Side-chain chemistry at a nanobody interface with a crAss001_48 related protein

A helical surface that mixes charged and nonpolar side chains poses two problems at once. A binder must cover the nonpolar groups, and it must supply new partners for any polar groups that it separates from water. The site considered here, on the crAss001_48 related protein from Fibrobacter, is such a surface, and the binder is a nanobody. All structures and effects on binding described here come from computational prediction rather than laboratory measurement.

The target sequence is: MEETKVNNELRAPTDIQVVAKVRSNTMVVCELAYERDTTSQMLTKLKKAIEADPKAVSAHHKDLWRKQAKAMQEYVDVLGERIKDLIDNG

The starting nanobody is: QVQLVESGGGLVQAGDSLRLSCAASGRTDLLTAMAWFRQAPGKEREFVAAIRLSNGETYYADSVRGRFTISKDNAKNTVNLRMNSLKSEDTAIYYCAAGVPANKDFLYDPNMYQYWGQGTQVTVSS

In silico complex, binder last:
Amino acid sequence: MEETKVNNELRAPTDIQVVAKVRSNTMVVCELAYERDTTSQMLTKLKKAIEADPKAVSAHHKDLWRKQAKAMQEYVDVLGERIKDLIDNG
Amino acid sequence: QVQLVESGGGLVQAGDSLRLSCAASGRTDLLTAMAWFRQAPGKEREFVAAIRLSNGETYYADSVRGRFTISKDNAKNTVNLRMNSLKSEDTAIYYCAAGVPANKDFLYDPNMYQYWGQGTQVTVSS
């Protein structure tokens, strides 16, 4: 995704016609891609921690890490599906 | 819909050059990157090269750096992969991919690409 400036500032009522606040497929796809990629970065760090298997972390907490990684992977996958749907059909 | 059509694969000898092309059609305005991946028999799909569509920046796997060149033809919405000094280990099915990776650190990740071509076989004989 192109790293474009996102305008989060609300404007005066006449500036609402600029429709910067109207969500479009382009804006939604960019937001989904950012969320997917950010989540994927965190997932990569979690997978590295799981692979390192540190002795200082309890077995139960390591099991929670694995559950978290599975959930994050599923989330990343669904975000990719939403992106494709918006490009295909939006 | 986005459709990707690869062309240019074939059988060549080691040391030869080959040029792959990938034409993107359909609703391509949201795409931010195109890439080539390859898969040899019994191996996982691996990243070859990517190009960011907005600025033309290119990225390469270490195994092909200096031998392969990815480029974009803006007029034709086409991405090319020029492969020089081909080796037998370059034998694979080459896939064109397109998507919206949000940041350059993920251009090598196949999960960041939403659209894939059918693949084109490149075979390099000794």

Residues are numbered sequentially along each chain, without an antibody numbering scheme. Each variant carries one or more swaps in the binder and is compared with the parent, meaning the best design so far. The first parent is the starting nanobody, which cannot be placed reliably on the target.

Predicted affinity after Q114N+Y115R stands below that of the parent. These swaps in the third binding loop, CDR3, shorten an amide side chain and replace an aromatic ring with a positive charge. Neither design has a dependable pose, so no particular contact explains the loss.

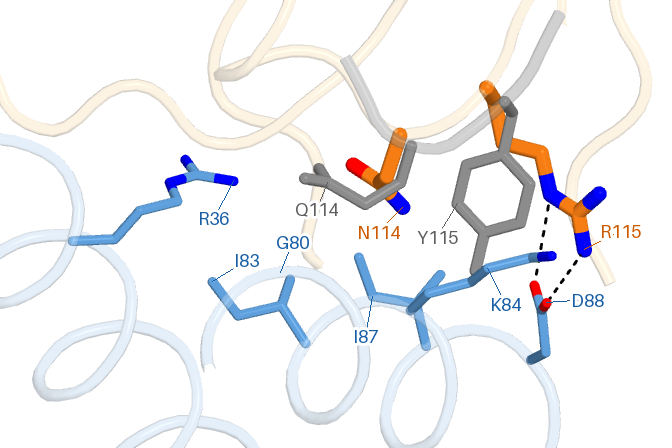
Q114N+Y115R is shown with old side chains in gray, new ones in orange and target residues, including R36, K84, I87 and D88, in blue. These views use one predicted model apiece and draw its polar contacts as dashes; the text goes by what most predictions agree on, which may be fewer bonds.

The binder with R27N+Q114W is predicted to underperform the parent. It gives up a positive charge in CDR1 and gains a bulky ring in CDR3. Its position on the target remains uncertain, and the two effects cannot be separated.

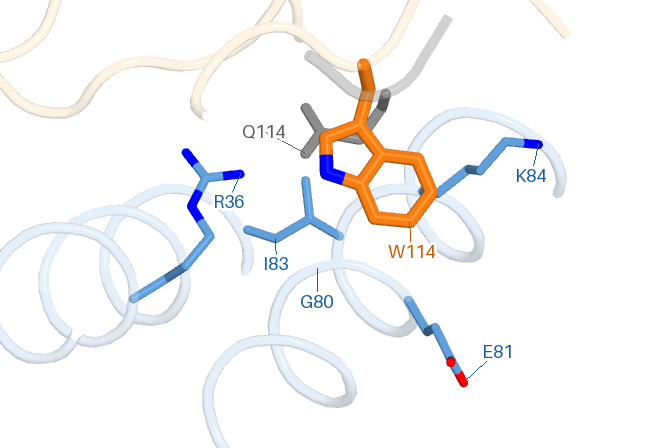
Q114W is shown with target residues R36, G80, E81, I83 and K84.

Given A102K, the binder is expected to bind the target about as well as the parent does. The new CDR3 lysine rests against target A33, and a backbone hydrogen bond links it to target D37. These contacts bring no clear predicted benefit, and alanine stays.

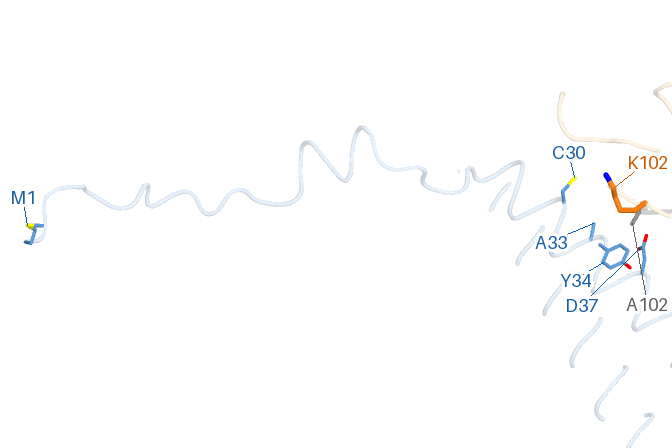
A102K is shown with target residues C30, A33, Y34 and D37.

The computed outcome of S54A is no real change in binding. The swap removes a hydroxyl from CDR2, and the alanine makes no persistent contact with the target, which suggests a position outside the interface. The parent is unchanged.

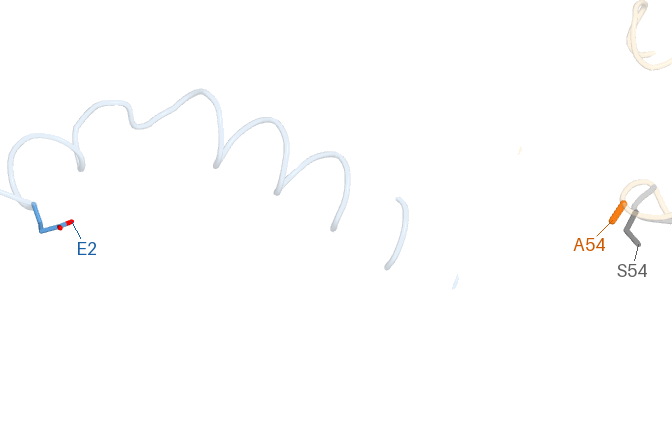
S54A is shown with target residue E2.

Modelled affinity after F106N+Y115V is about level with that of the parent. Two aromatic residues in CDR3 give way to smaller ones, and the binder still has no well-defined position. The result says little about what either ring could do in a settled interface, and neither swap is kept.

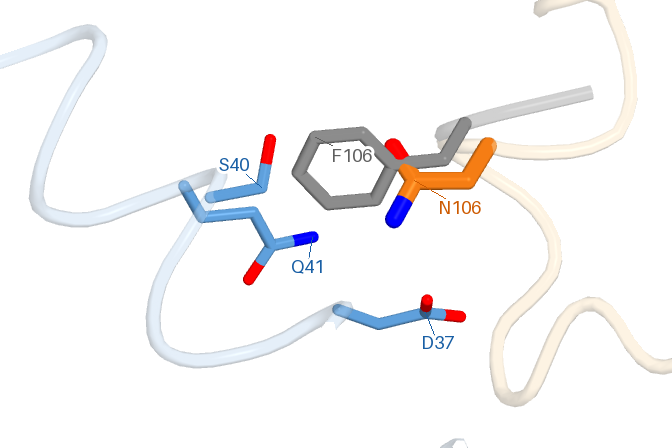
F106N is shown with target residues D37, S40 and Q41.

The variant with A102P+D109A underperforms the parent in the prediction. Proline restricts the CDR3 backbone and removes its amide hydrogen at that position, while alanine removes a negative charge. Either could matter, but there is no trustworthy pose from which to judge.

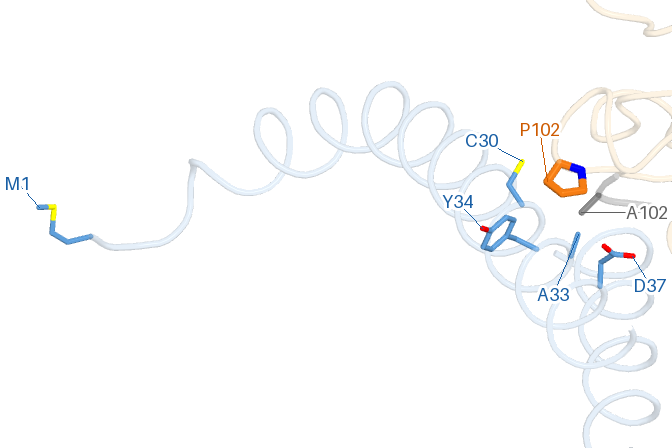
A102P is shown with target residues C30, A33, Y34 and D37.

If the binder is given F106Q+N111R, it is predicted to bind the target better. It now has a defined pose, with Q106 of CDR3 lying against target D37 and Q41, and R111 forming a hydrogen bond to target Q73. Glutamine plausibly suits these polar neighbours better than phenylalanine, and arginine offers long reach, although it comes near the like charge of target K47. Neither swap can be credited alone, and both pass into the new parent.

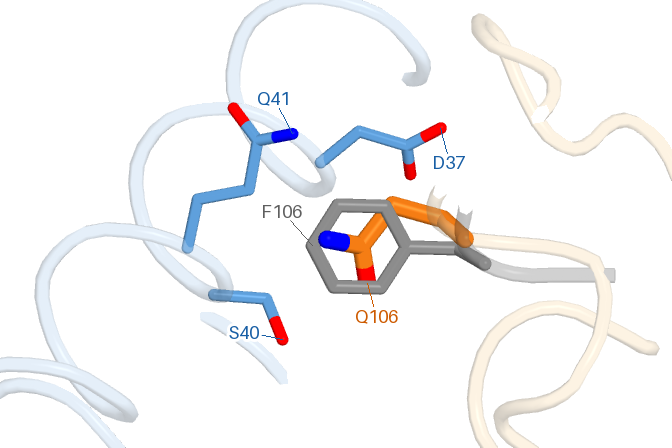
F106Q is shown with target residues D37, S40 and Q41.

The predicted outcome of L30V is a loss of binding. In the parent, L30 of CDR1 sits against target T26 and I87, whereas the variant can no longer be positioned with confidence. Valine is also nonpolar, but it is shorter and branches closer to the backbone, so this contact probably depends on the reach and shape of leucine.

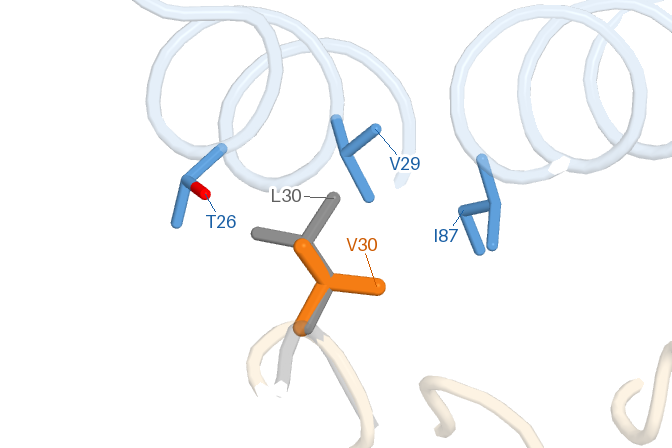
L30V is shown with target residues T26, V29 and I87.

Computed affinity after L30V+D109G stands far below that of the parent. The leucine that meets target T26 and I87 is again shortened, and the pose is again uncertain. Because the drop exceeds that of L30V alone, D109G appears to add a cost. Binder D109 only grazes target S40, so that cost may come from glycine loosening CDR3.

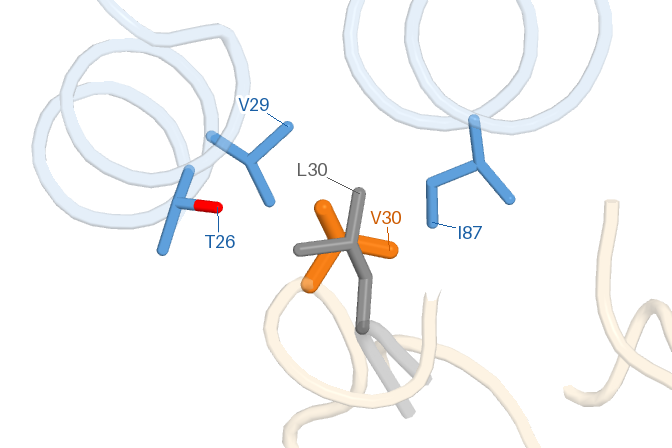
The L30V swap of L30V+D109G is shown with target residues T26, V29 and I87.

The binder with D109S+Y115I is expected to underperform the parent. The parent's Y115 lies against target K84, I87 and D88 and forms a hydrogen bond to D88, while its D109 merely brushes target S40. The variant has no reliable pose. Losing the tyrosine's ring and hydroxyl is a plausible cause, although the serine may contribute.

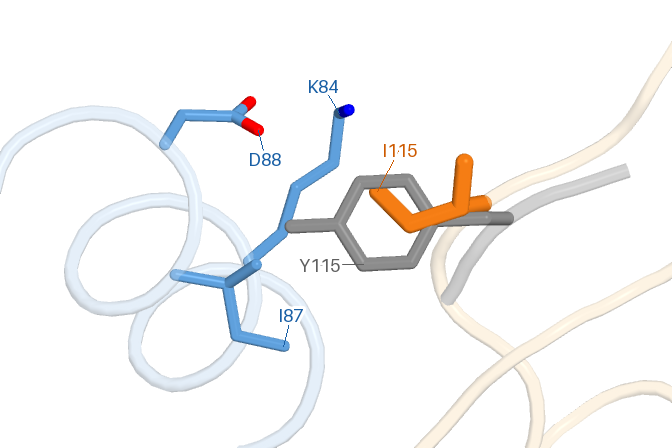
Y115I is shown with target residues K84, I87 and D88.

With R27Q+N103L, the binder is predicted to bind the target better. In CDR3, L103 keeps the backbone hydrogen bond that N103 makes with target D37 and adds packing against Y34, D37, T38 and Q41. In CDR1, the hydrogen bond from R27 to the backbone of target D88 gives way to faint contact between Q27 and target I87 and D88. Elsewhere, binder D105 gains a hydrogen bond to target Q41, and binder R111 a salt bridge with target D77. A better-seated CDR3 seems to outweigh the lost bond, and the variant becomes the parent with both swaps.

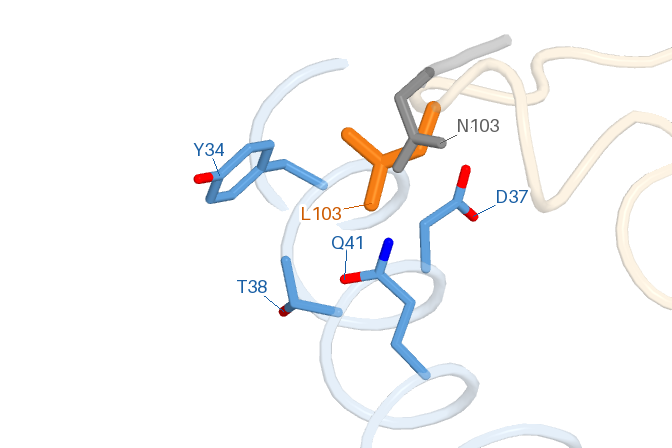
N103L is shown with target residues Y34, D37, T38 and Q41.

The modelled outcome of Q27T+L103M is a loss of binding. Methionine touches the same target residues as leucine and keeps the backbone bond to D37, while T27 gains a hydrogen bond to the backbone of target I87. However, the salt bridge between binder R111 and target D77 disappears. The cost may therefore lie away from the swapped positions, and the parent is retained.

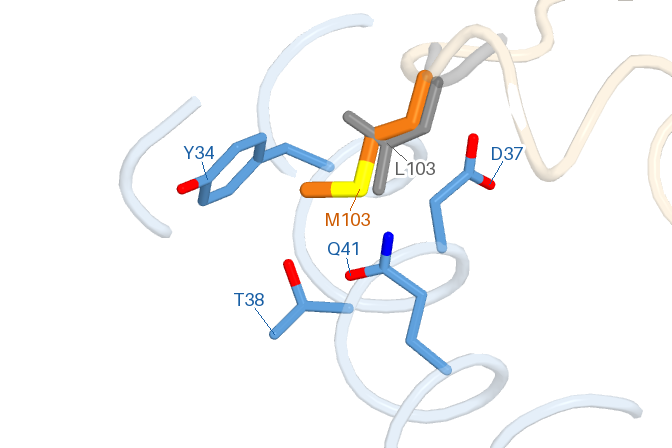
L103M is shown with target residues Y34, D37, T38 and Q41.

Predicted affinity after Q27R+S54D+D109N stands above that of the parent. The restored R27 lightly touches target I87 and G90, where glutamine brushes I87 and D88. Binder position 54 still has no lasting contact, and N109 forms a hydrogen bond to target S40, as D109 does in this parent. These contacts do not explain the gain. All three swaps are carried forward.

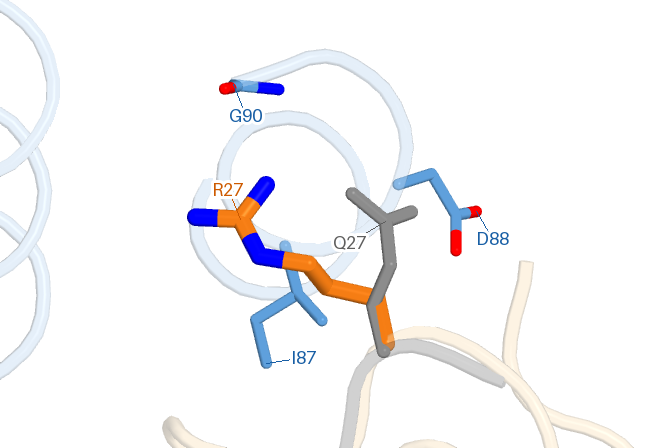
Q27R is shown with target residues I87, D88 and G90.

The binder with P101I is predicted to outbind the parent. Both proline and isoleucine only skim target R36 and D37, but the surrounding CDR3 contacts shift. Binder M112 gains a backbone hydrogen bond to target R36 and packing against S40, while binder A102 and M112 both stop packing against target D37. Removing the proline's constraint may let the loop settle more favourably on the helix. This variant becomes the parent.

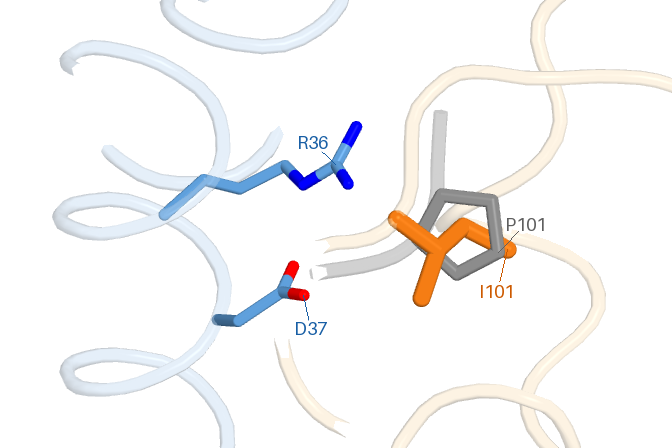
P101I is shown with target residues R36 and D37.

If the binder is given L31I+V100D+Q106V, it is expected to bind the target far worse. In the parent, V100 packs against target V29 and I83 and has a backbone hydrogen bond to R36. Binder Q106 lies against target D37 and bonds to S40, while binder L31 hardly reaches target I87. The variant has no dependable pose. Placing a charge among nonpolar residues is probably costly, as is removing the glutamine's amide, but the share of each swap is unknown.

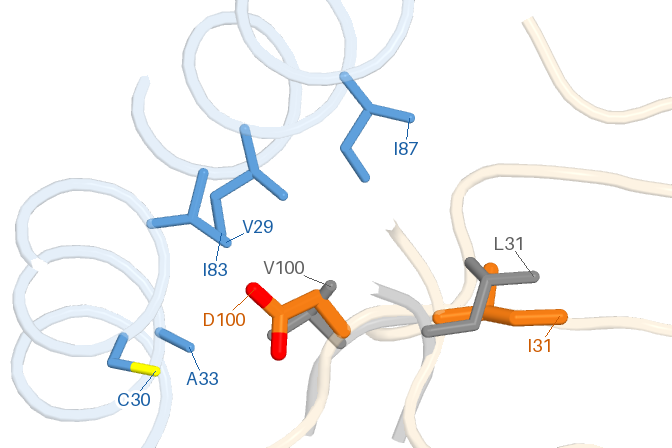
V100D and L31I are shown with the variant laid onto the parent's pose, beside target residues V29, C30, A33, I83 and I87.

The computed result of A102V+R111F is weaker binding. V102 preserves the alanine's packing against target A33 and Y34 and its backbone bond to D37, and binder V100 gains contact with A33. By contrast, F111 finds no steady partner, whereas R111 lies against target Q73 and pairs with D77. The missing salt bridge is the likelier cause, though the swaps are not tested separately.

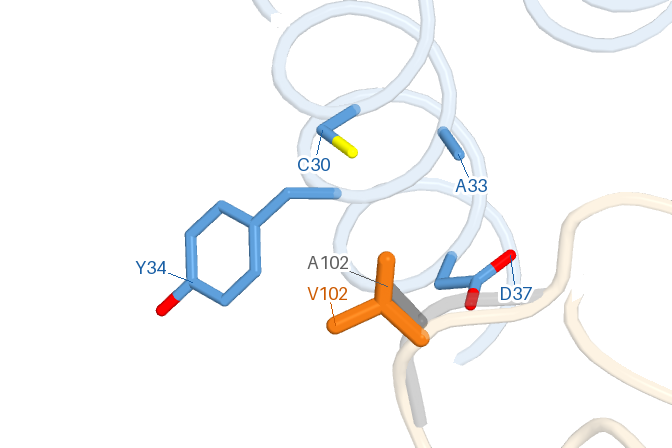
A102V is shown with target residues C30, A33, Y34 and D37.

Modelled affinity after Q106P+Y115K falls far below that of the parent. Proline still touches target D37 but loses the hydrogen bond to S40. Lysine trades the tyrosine's broad packing and hydrogen bond for a salt bridge with target D88, close to the like charge of target K84. Binder R27 also loses a bond that it makes in this parent to the backbone of D88, and binder D105 loses its bond and packing with target Q41. Neither the new salt bridge nor added packing of binder V100 and Q114 against target I87 appears to compensate.

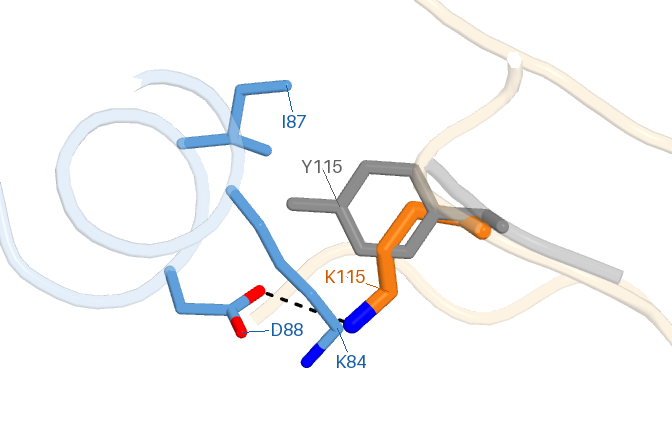
Y115K is shown with target residues K84, I87 and D88.

The binder with K104S roughly matches the parent in predicted binding. Although this position lies in CDR3, neither lysine nor serine holds a contact with the target. Binder M112 loses its packing against target S40 without evident cost. The swap is not adopted.

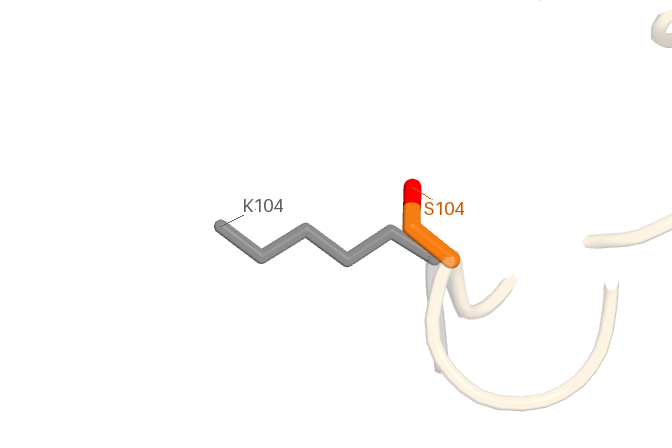
K104S is shown with no target residue close enough to be drawn.

The best design overall is thus the parent established by P101I. It differs from the start by S54D+P101I+N103L+F106Q+D109N+N111R, has a confidently modelled interface and is predicted to bind far better than the starting nanobody.

Its sequence is: QVQLVESGGGLVQAGDSLRLSCAASGRTDLLTAMAWFRQAPGKEREFVAAIRLDNGETYYADSVRGRFTISKDNAKNTVNLRMNSLKSEDTAIYYCAAGVIALKDQLYNPRMYQYWGQGTQVTVSS

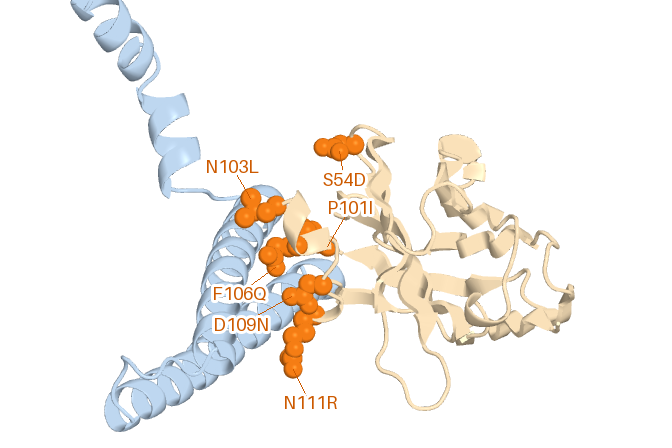
The whole final complex is shown with the target in pale blue, the binder in pale orange and the side chains that differ from the start as orange spheres.

The predictions favour a binder that engages this target mainly through CDR3, with nonpolar side chains of suitable size. Leucine at binder position 103 covers target Y34, D37, T38 and Q41, valine at 100 meets target V29 and I83, and the CDR1 leucine at 30 reaches target T26 and I87. Tyrosine at 115 supplies both packing and a hydrogen bond around target K84, I87 and D88. Binder Q114 packs beside it, and binder Q1 and R27 add hydrogen bonds to D88.

The favoured polar residues are arginine at binder position 111, paired with target D77, glutamine at 106, bonded to target S40, and aspartate at 105, bonded to target Q41. Target R36 and D37 are held by backbone hydrogen bonds from binder positions 100, 102, 103 and 112, in a loop that fares better with isoleucine than proline at 101. Binder positions 54 and 104 make no steady contact and appear tolerant. The predictions argue directly against shortening leucine to valine at 30. With less certainty, because the swaps come in combination, they also argue against a charge at 100, glycine at 109, a side chain unable to form hydrogen bonds at 106, loss of the arginine at 111, and a positive charge in place of the tyrosine at 115.